# Antibody Fv design against a thioredoxin family protein from Actinomycetes

Target sequence: MTRQRRQIILLTQADCALCDHAKRVLVRVAADHPLAVEEIGLDTPAGRDLAVRHGVLFAPGVLLDGTPFGYGRLSEKKLRKALTRHAPPRTHE

Starting Fv, numbered sequentially along each chain: VH: EVQLVESGGGLVQPGGSLRLSCAASGFTVSDYSMNWVRQAPGKGLEWVANIHRYTGKKYYVDSVRGRFTISRDNAKNSLYLQMNSLRAEDTAVYYCARFPPFTIIPNEEADYYWGQGTLVTVSS VL: DIQMTQSPSTLSASVGDRVTITCRASQSVRSSLAWYQQKPRKAPKLLIYKASNLQSGVPSRFSGSGSGTEFTLTISSLQPDDFATYYCQQYYDDSGTFGGGTKVEIK

Every structure and binding outcome described here was computed, not measured.

## Heavy-chain Ser30Glu and Asp31Glu

The first candidate changed two CDR-H1 residues, neither in steady contact with the target. Predicted affinity was essentially unchanged, so the starting design remained the reference, the best design so far. Glu30 found no partner and Glu31 only grazed target Thr91, suggesting that both lay too far out to matter.

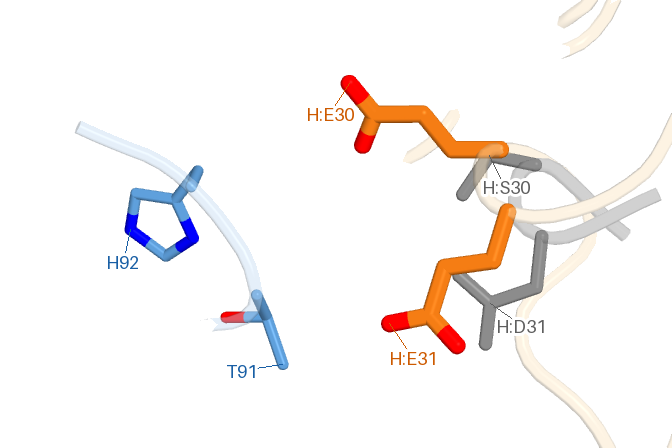
Heavy-chain Ser30Glu and Asp31Glu near target Thr91 and His92, with old side chains gray, new ones orange and target residues blue. Dashes in these pictures mark polar contacts in a single prediction; the discussion ignores those that don't recur across predictions.

## Light-chain Asp94Val

Asp94 in CDR-L3 lay against target Pro45 and Ala46, hydrogen bonding to the Ala46 backbone. With valine there, predicted affinity decreased. Val94 scarcely reached Ala46, and heavy-chain His52, Thr55 and Tyr59 also lost contacts with that helix. The branched side chain may have disturbed how both chains met it.

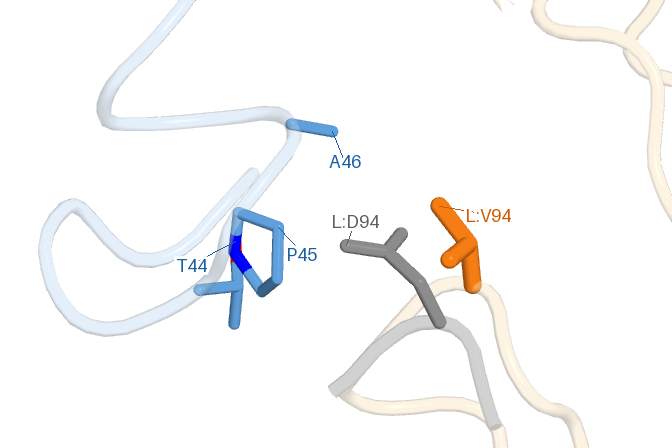
Light-chain Asp94Val beside target Thr44, Pro45 and Ala46.

## Heavy-chain Ser30Leu and Tyr54Phe

Ser30 had no steady partner, while Tyr54 in CDR-H2 rested on target Ile9. The pair of changes left predicted affinity about level, and neither was kept. Leu30 met target His92, and Phe54 contacted target Ile9, Ile40 and Leu50. An aromatic ring apparently suited this hydrophobic patch even without its hydroxyl.

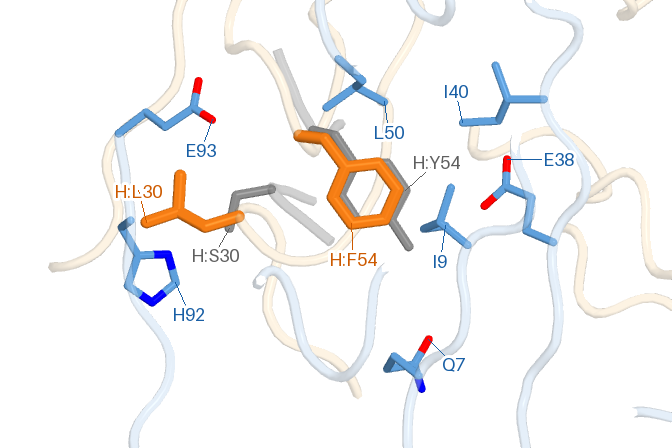
Heavy-chain Ser30Leu and Tyr54Phe with target Ile9, Ile40, Leu50 and His92.

## Heavy-chain Tyr54Asp and Phe102Tyr, light-chain Asp94Ser

These changes replaced the ring on target Ile9, a CDR-H3 residue that packed and paired backbones with target Glu39, and the contact with target Pro45 and Ala46. Predicted affinity decreased. Asp54 and Ser94 made only faint contact, and Tyr102 lost the backbone bond. A carboxylate probably suited the hydrophobic patch poorly, though any of the three could have been responsible.

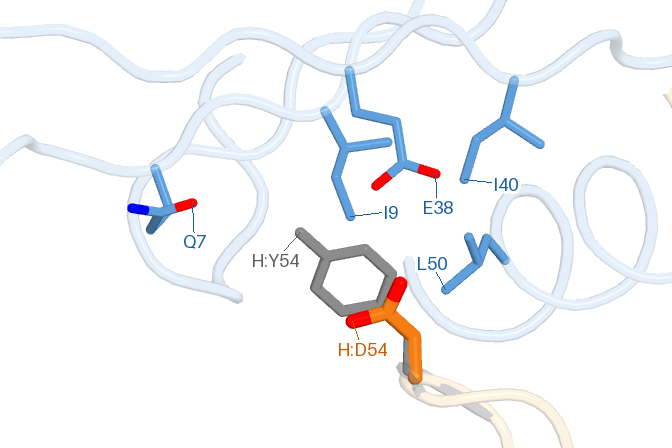
Heavy-chain Tyr54Asp near target Ile9, Glu38, Ile40 and Leu50.

## Heavy-chain Ile104Val and light-chain Tyr92Thr

Ile104 contacted target Leu10, Lys23, Val37 and Glu39 and paired backbones with Val37. Tyr92 covered target Gly41, Asp43 and Thr44, hydrogen bonding to Asp43. Shrinking both brought a large decrease in predicted affinity. No reliable binding arrangement emerged, perhaps because two separate anchors were weakened at once.

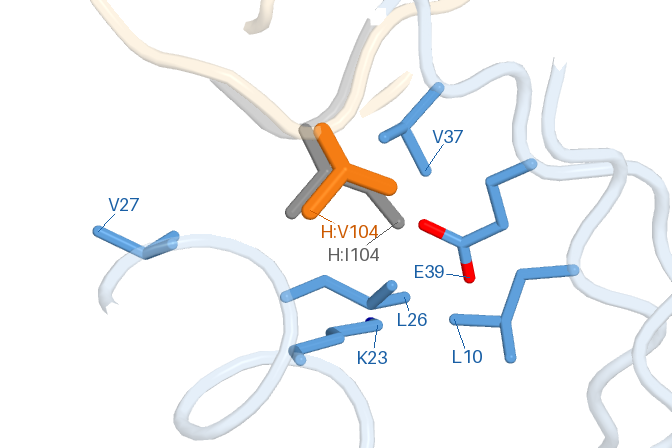
Heavy-chain Ile104Val among target Leu10, Lys23, Val37 and Glu39.

## Heavy-chain Thr28Ile, light-chain Arg30Ser and Tyr92Arg

Thr28 had no steady contact. Arg30 hydrogen bonded to target Thr12 and formed salt bridges with target Glu39 and Asp43, while Tyr92 also held Asp43. Predicted affinity decreased sharply, and the complex could not be modelled with confidence. A new arginine at 92 apparently could not compensate for the two lost side chains.

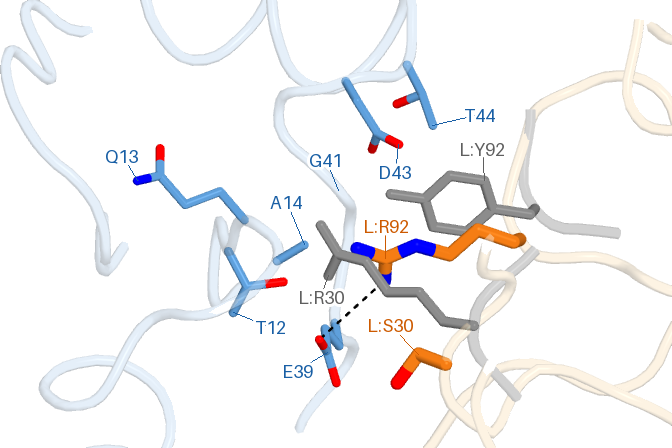
Light-chain Arg30Ser and Tyr92Arg near target Thr12, Glu39, Asp43 and Thr44.

## Heavy-chain Lys57Arg and light-chain Asp94His

Lys57 formed a salt bridge with target Asp49, and Asp94 contacted target Pro45 and Ala46. Predicted affinity held steady, and the reference stood. Arg57 preserved the bridge but approached the like-charged target Arg53. His94 kept the Pro45 contact that valine and serine had lost, which may explain why it was tolerated.

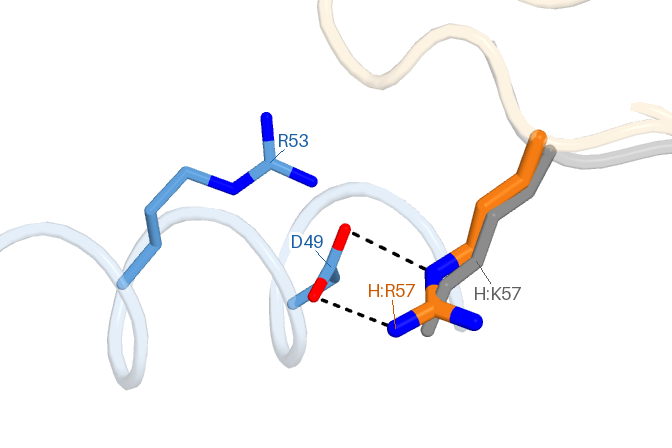
Heavy-chain Lys57Arg beside target Asp49 and Arg53.

## Heavy-chain His52Asn

His52 in CDR-H2 leaned on target Ala46. Asparagine increased predicted affinity, making this candidate the reference. Asn52 hardly touched Ala46, but neighboring Tyr54 gained packing on target Glu38 and Leu50 and a hydrogen bond to Glu38. The smaller residue may have let Tyr54 settle, although similar contacts had appeared earlier without benefit. Light-chain Asp94 lost its hydrogen bond, which thus seemed dispensable.

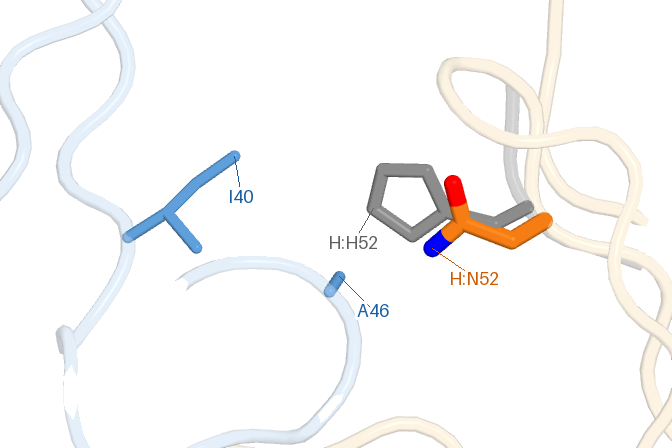
Heavy-chain His52Asn near target Ile40 and Ala46.

## Heavy-chain Thr55Ile and Phe102Met

Thr55 lay against target Asp49 and Arg53, with a backbone hydrogen bond to Arg53, and Phe102 packed and paired backbones with target Glu39. Predicted affinity increased, and both changes entered the reference. Ile55 kept the packing without the bond, Met102 kept only the backbone pairing, and heavy-chain Tyr54 reached target Ala46. Heavy-chain Ile104 lost its bond to target Val37, so the contacts did not clearly explain the gain.

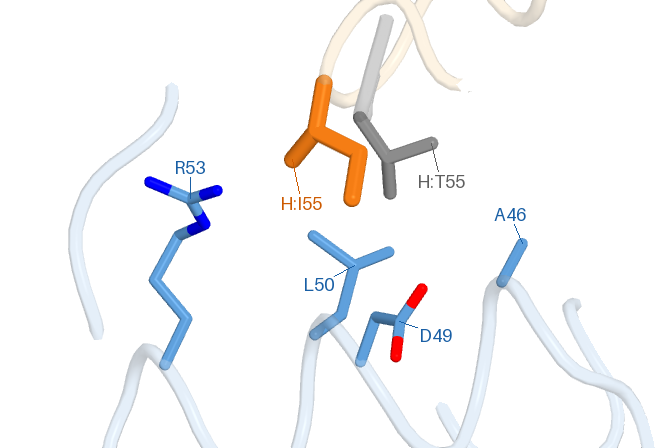
Heavy-chain Thr55Ile with target Ala46, Asp49, Leu50 and Arg53.

## Heavy-chain Tyr54Val and Ile104Trp

Tyr54 now contacted target Ile9, Glu38, Ile40, Ala46 and Leu50, while Ile104 touched target Lys23, Leu26, Val37 and Glu39. A steep decrease in predicted affinity followed. Trp104 spread further, to target Leu10 and Val27, and hydrogen bonded to Glu39, but Val54 retained only Leu50. The lost ring was a plausible cause, as was crowding by tryptophan.

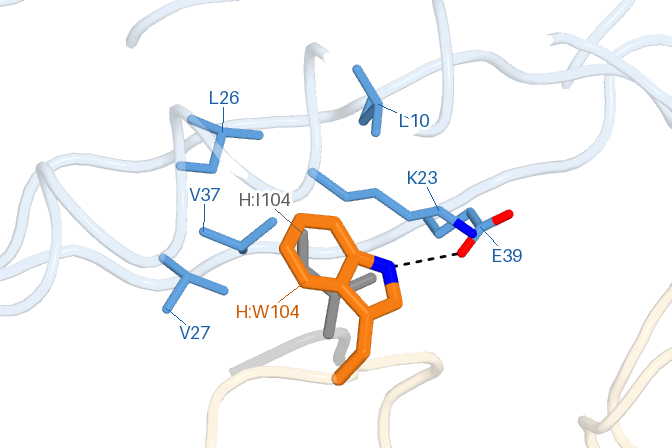
Heavy-chain Ile104Trp among target Leu10, Lys23, Leu26, Val27, Val37 and Glu39.

## Heavy-chain Ile55Val and Asn107Asp

Ile55 rested on target Asp49 and Arg53, whereas Asn107 had no steady partner. Predicted affinity barely moved, and the changes were not kept. Val55 touched only Arg53 and Asp107 stayed free, suggesting that packing on Asp49 from position 55 mattered little.

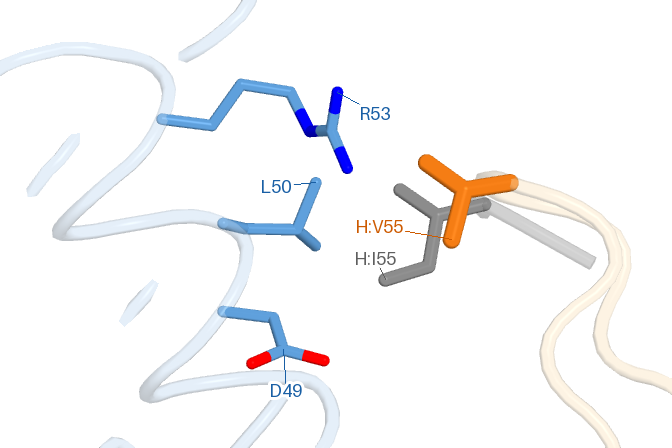
Heavy-chain Ile55Val beside target Asp49, Leu50 and Arg53.

## Heavy-chain Ile55Gln

Here a polar side chain replaced the isoleucine on target Asp49 and Arg53. The reference stayed, with no appreciable difference in predicted affinity. Gln55 still lay against Arg53, so this position did not appear to require a hydrophobic residue.

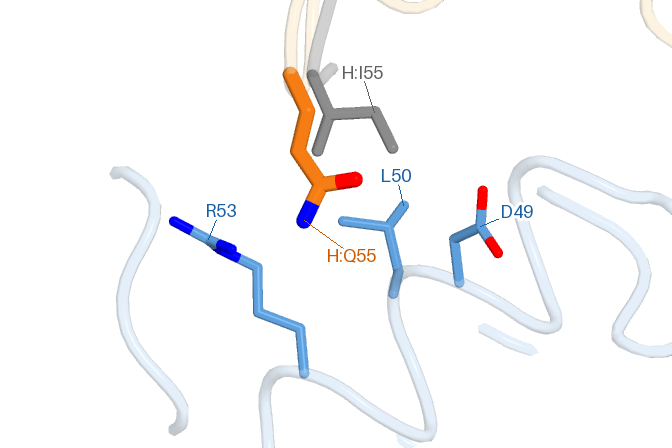
Heavy-chain Ile55Gln beside target Asp49, Leu50 and Arg53.

## Heavy-chain Ile55Val, Pro106Thr and Tyr112Phe

Ile55 contacted target Asp49 and Arg53, Pro106 touched target Val27, and Tyr112 had no steady contact. Together the changes increased predicted affinity and became the reference. Val55 kept Arg53, Phe112 stayed free, and Thr106 met target Arg5 and Ala36. Heavy-chain Ile104 regained its backbone bond to target Val37, and Pro101 and Met102 packed on target Glu38 and Glu39, respectively. Removing proline may have let CDR-H3 fit the strand better, but that change was never isolated.

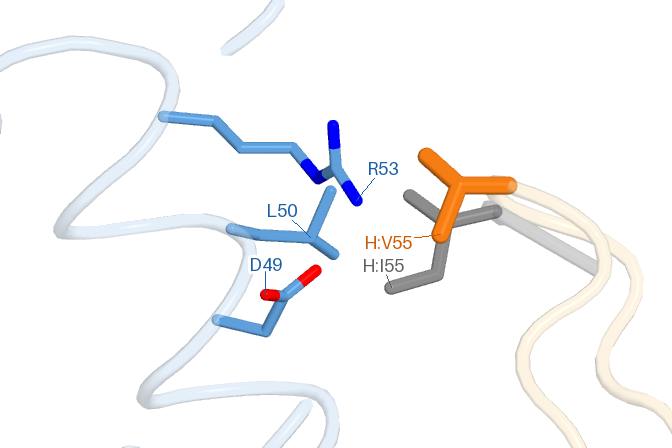
Heavy-chain Ile55Val with target Asp49, Leu50 and Arg53.

## Heavy-chain Val55Thr and Thr103Ile

Val55 rested on target Arg53, and Thr103 only brushed target Val37 and Glu38. This candidate's predicted affinity decreased. Thr55 shifted to target Asp49 and Leu50, and Ile103 packed on Glu38. Heavy-chain Tyr54 lost target Ala46, and Thr106 lost target Arg5 and Ala36, suggesting that both loops had been displaced.

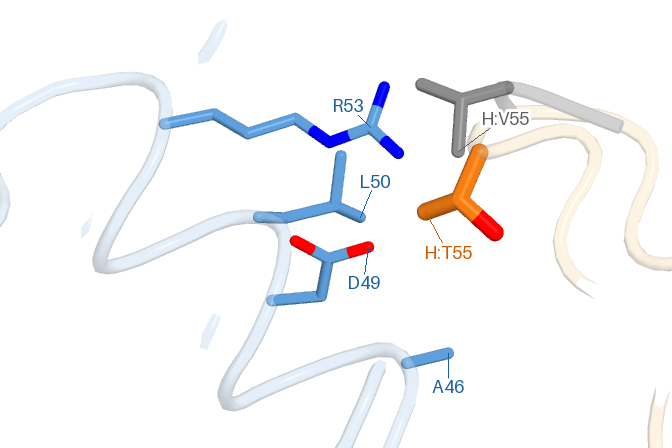
Heavy-chain Val55Thr near target Ala46, Asp49, Leu50 and Arg53.

## Heavy-chain Ile105Ala and light-chain Tyr92Leu

Ile105 covered target Val27, Ala30 and Val37, while Tyr92 contacted target Thr44 and hydrogen bonded to Asp43. Predicted affinity decreased greatly. Ala105 kept only Val27, Leu92 had no steady contact, and heavy-chain Thr106 again lost its partners. Alanine was probably too small for its hydrophobic site, and leucine could not supply tyrosine's hydrogen bond.

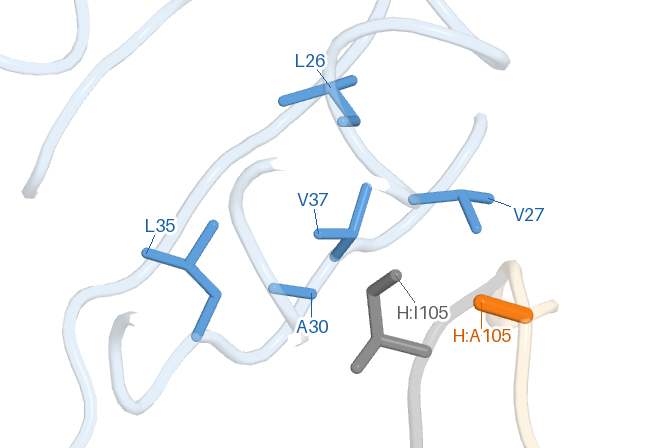
Heavy-chain Ile105Ala near target Val27, Ala30 and Val37.

## Heavy-chain Met102Gly

Met102 packed on target Glu39 and paired with its backbone. Removing the side chain decreased predicted affinity. Gly102 barely met Glu39, and the backbone bonds to target Glu39 and Val37 slipped by one residue, to heavy-chain Thr103 and Ile105. Heavy-chain Ile104 lost target Lys23 and Val37. Glycine's flexibility probably let the loop slide out of register.

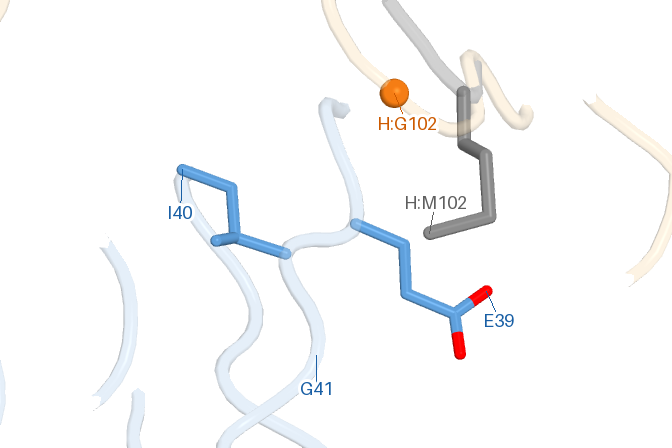
Heavy-chain Met102Gly beside target Glu39, Ile40 and Gly41.

## The final design and what the target wants

The best design carried heavy-chain His52Asn, Thr55Val, Phe102Met, Pro106Thr and Tyr112Phe. Its interface was modelled confidently, with a large increase in predicted affinity over the start.

Final sequence: VH: EVQLVESGGGLVQPGGSLRLSCAASGFTVSDYSMNWVRQAPGKGLEWVANINRYVGKKYYVDSVRGRFTISRDNAKNSLYLQMNSLRAEDTAVYYCARFPPMTIITNEEADFYWGQGTLVTVSS VL: DIQMTQSPSTLSASVGDRVTITCRASQSVRSSLAWYQQKPRKAPKLLIYKASNLQSGVPSRFSGSGSGTEFTLTISSLQPDDFATYYCQQYYDDSGTFGGGTKVEIK

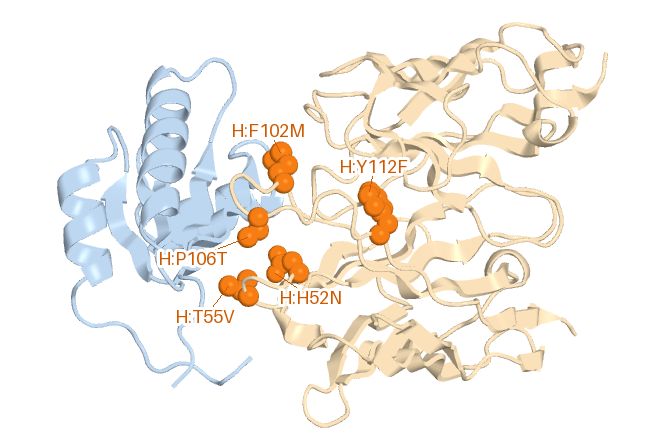
The final complex, with the target pale blue, the binder pale orange and side chains differing from the start as orange spheres.

The predictions favored a CDR-H3 paired with the target strand at Val37 and Glu39. In the heavy chain, that meant methionine at 102, isoleucines at 104 and 105 against the strand and adjoining helix, and possibly threonine at 106. They also favored an aromatic ring at heavy-chain 54 over target Ile9, Ile40 and Leu50, with asparagine at 52. Heavy-chain 55 accepted valine, isoleucine or glutamine against target Arg53.

The best model met target Glu38, Asp49 and Glu39 with heavy-chain Arg53, heavy-chain Lys57 and light-chain Arg30, respectively, so positive charges there seemed worth keeping. So did light-chain Tyr92 on target Asp43: every candidate lacking it suffered a large predicted loss, though always alongside other changes.

The predictions argued against glycine at heavy-chain 102 and valine at light-chain 94. Less certainly, they disfavored small residues at heavy-chain 54 and 105 and resizing heavy-chain 104.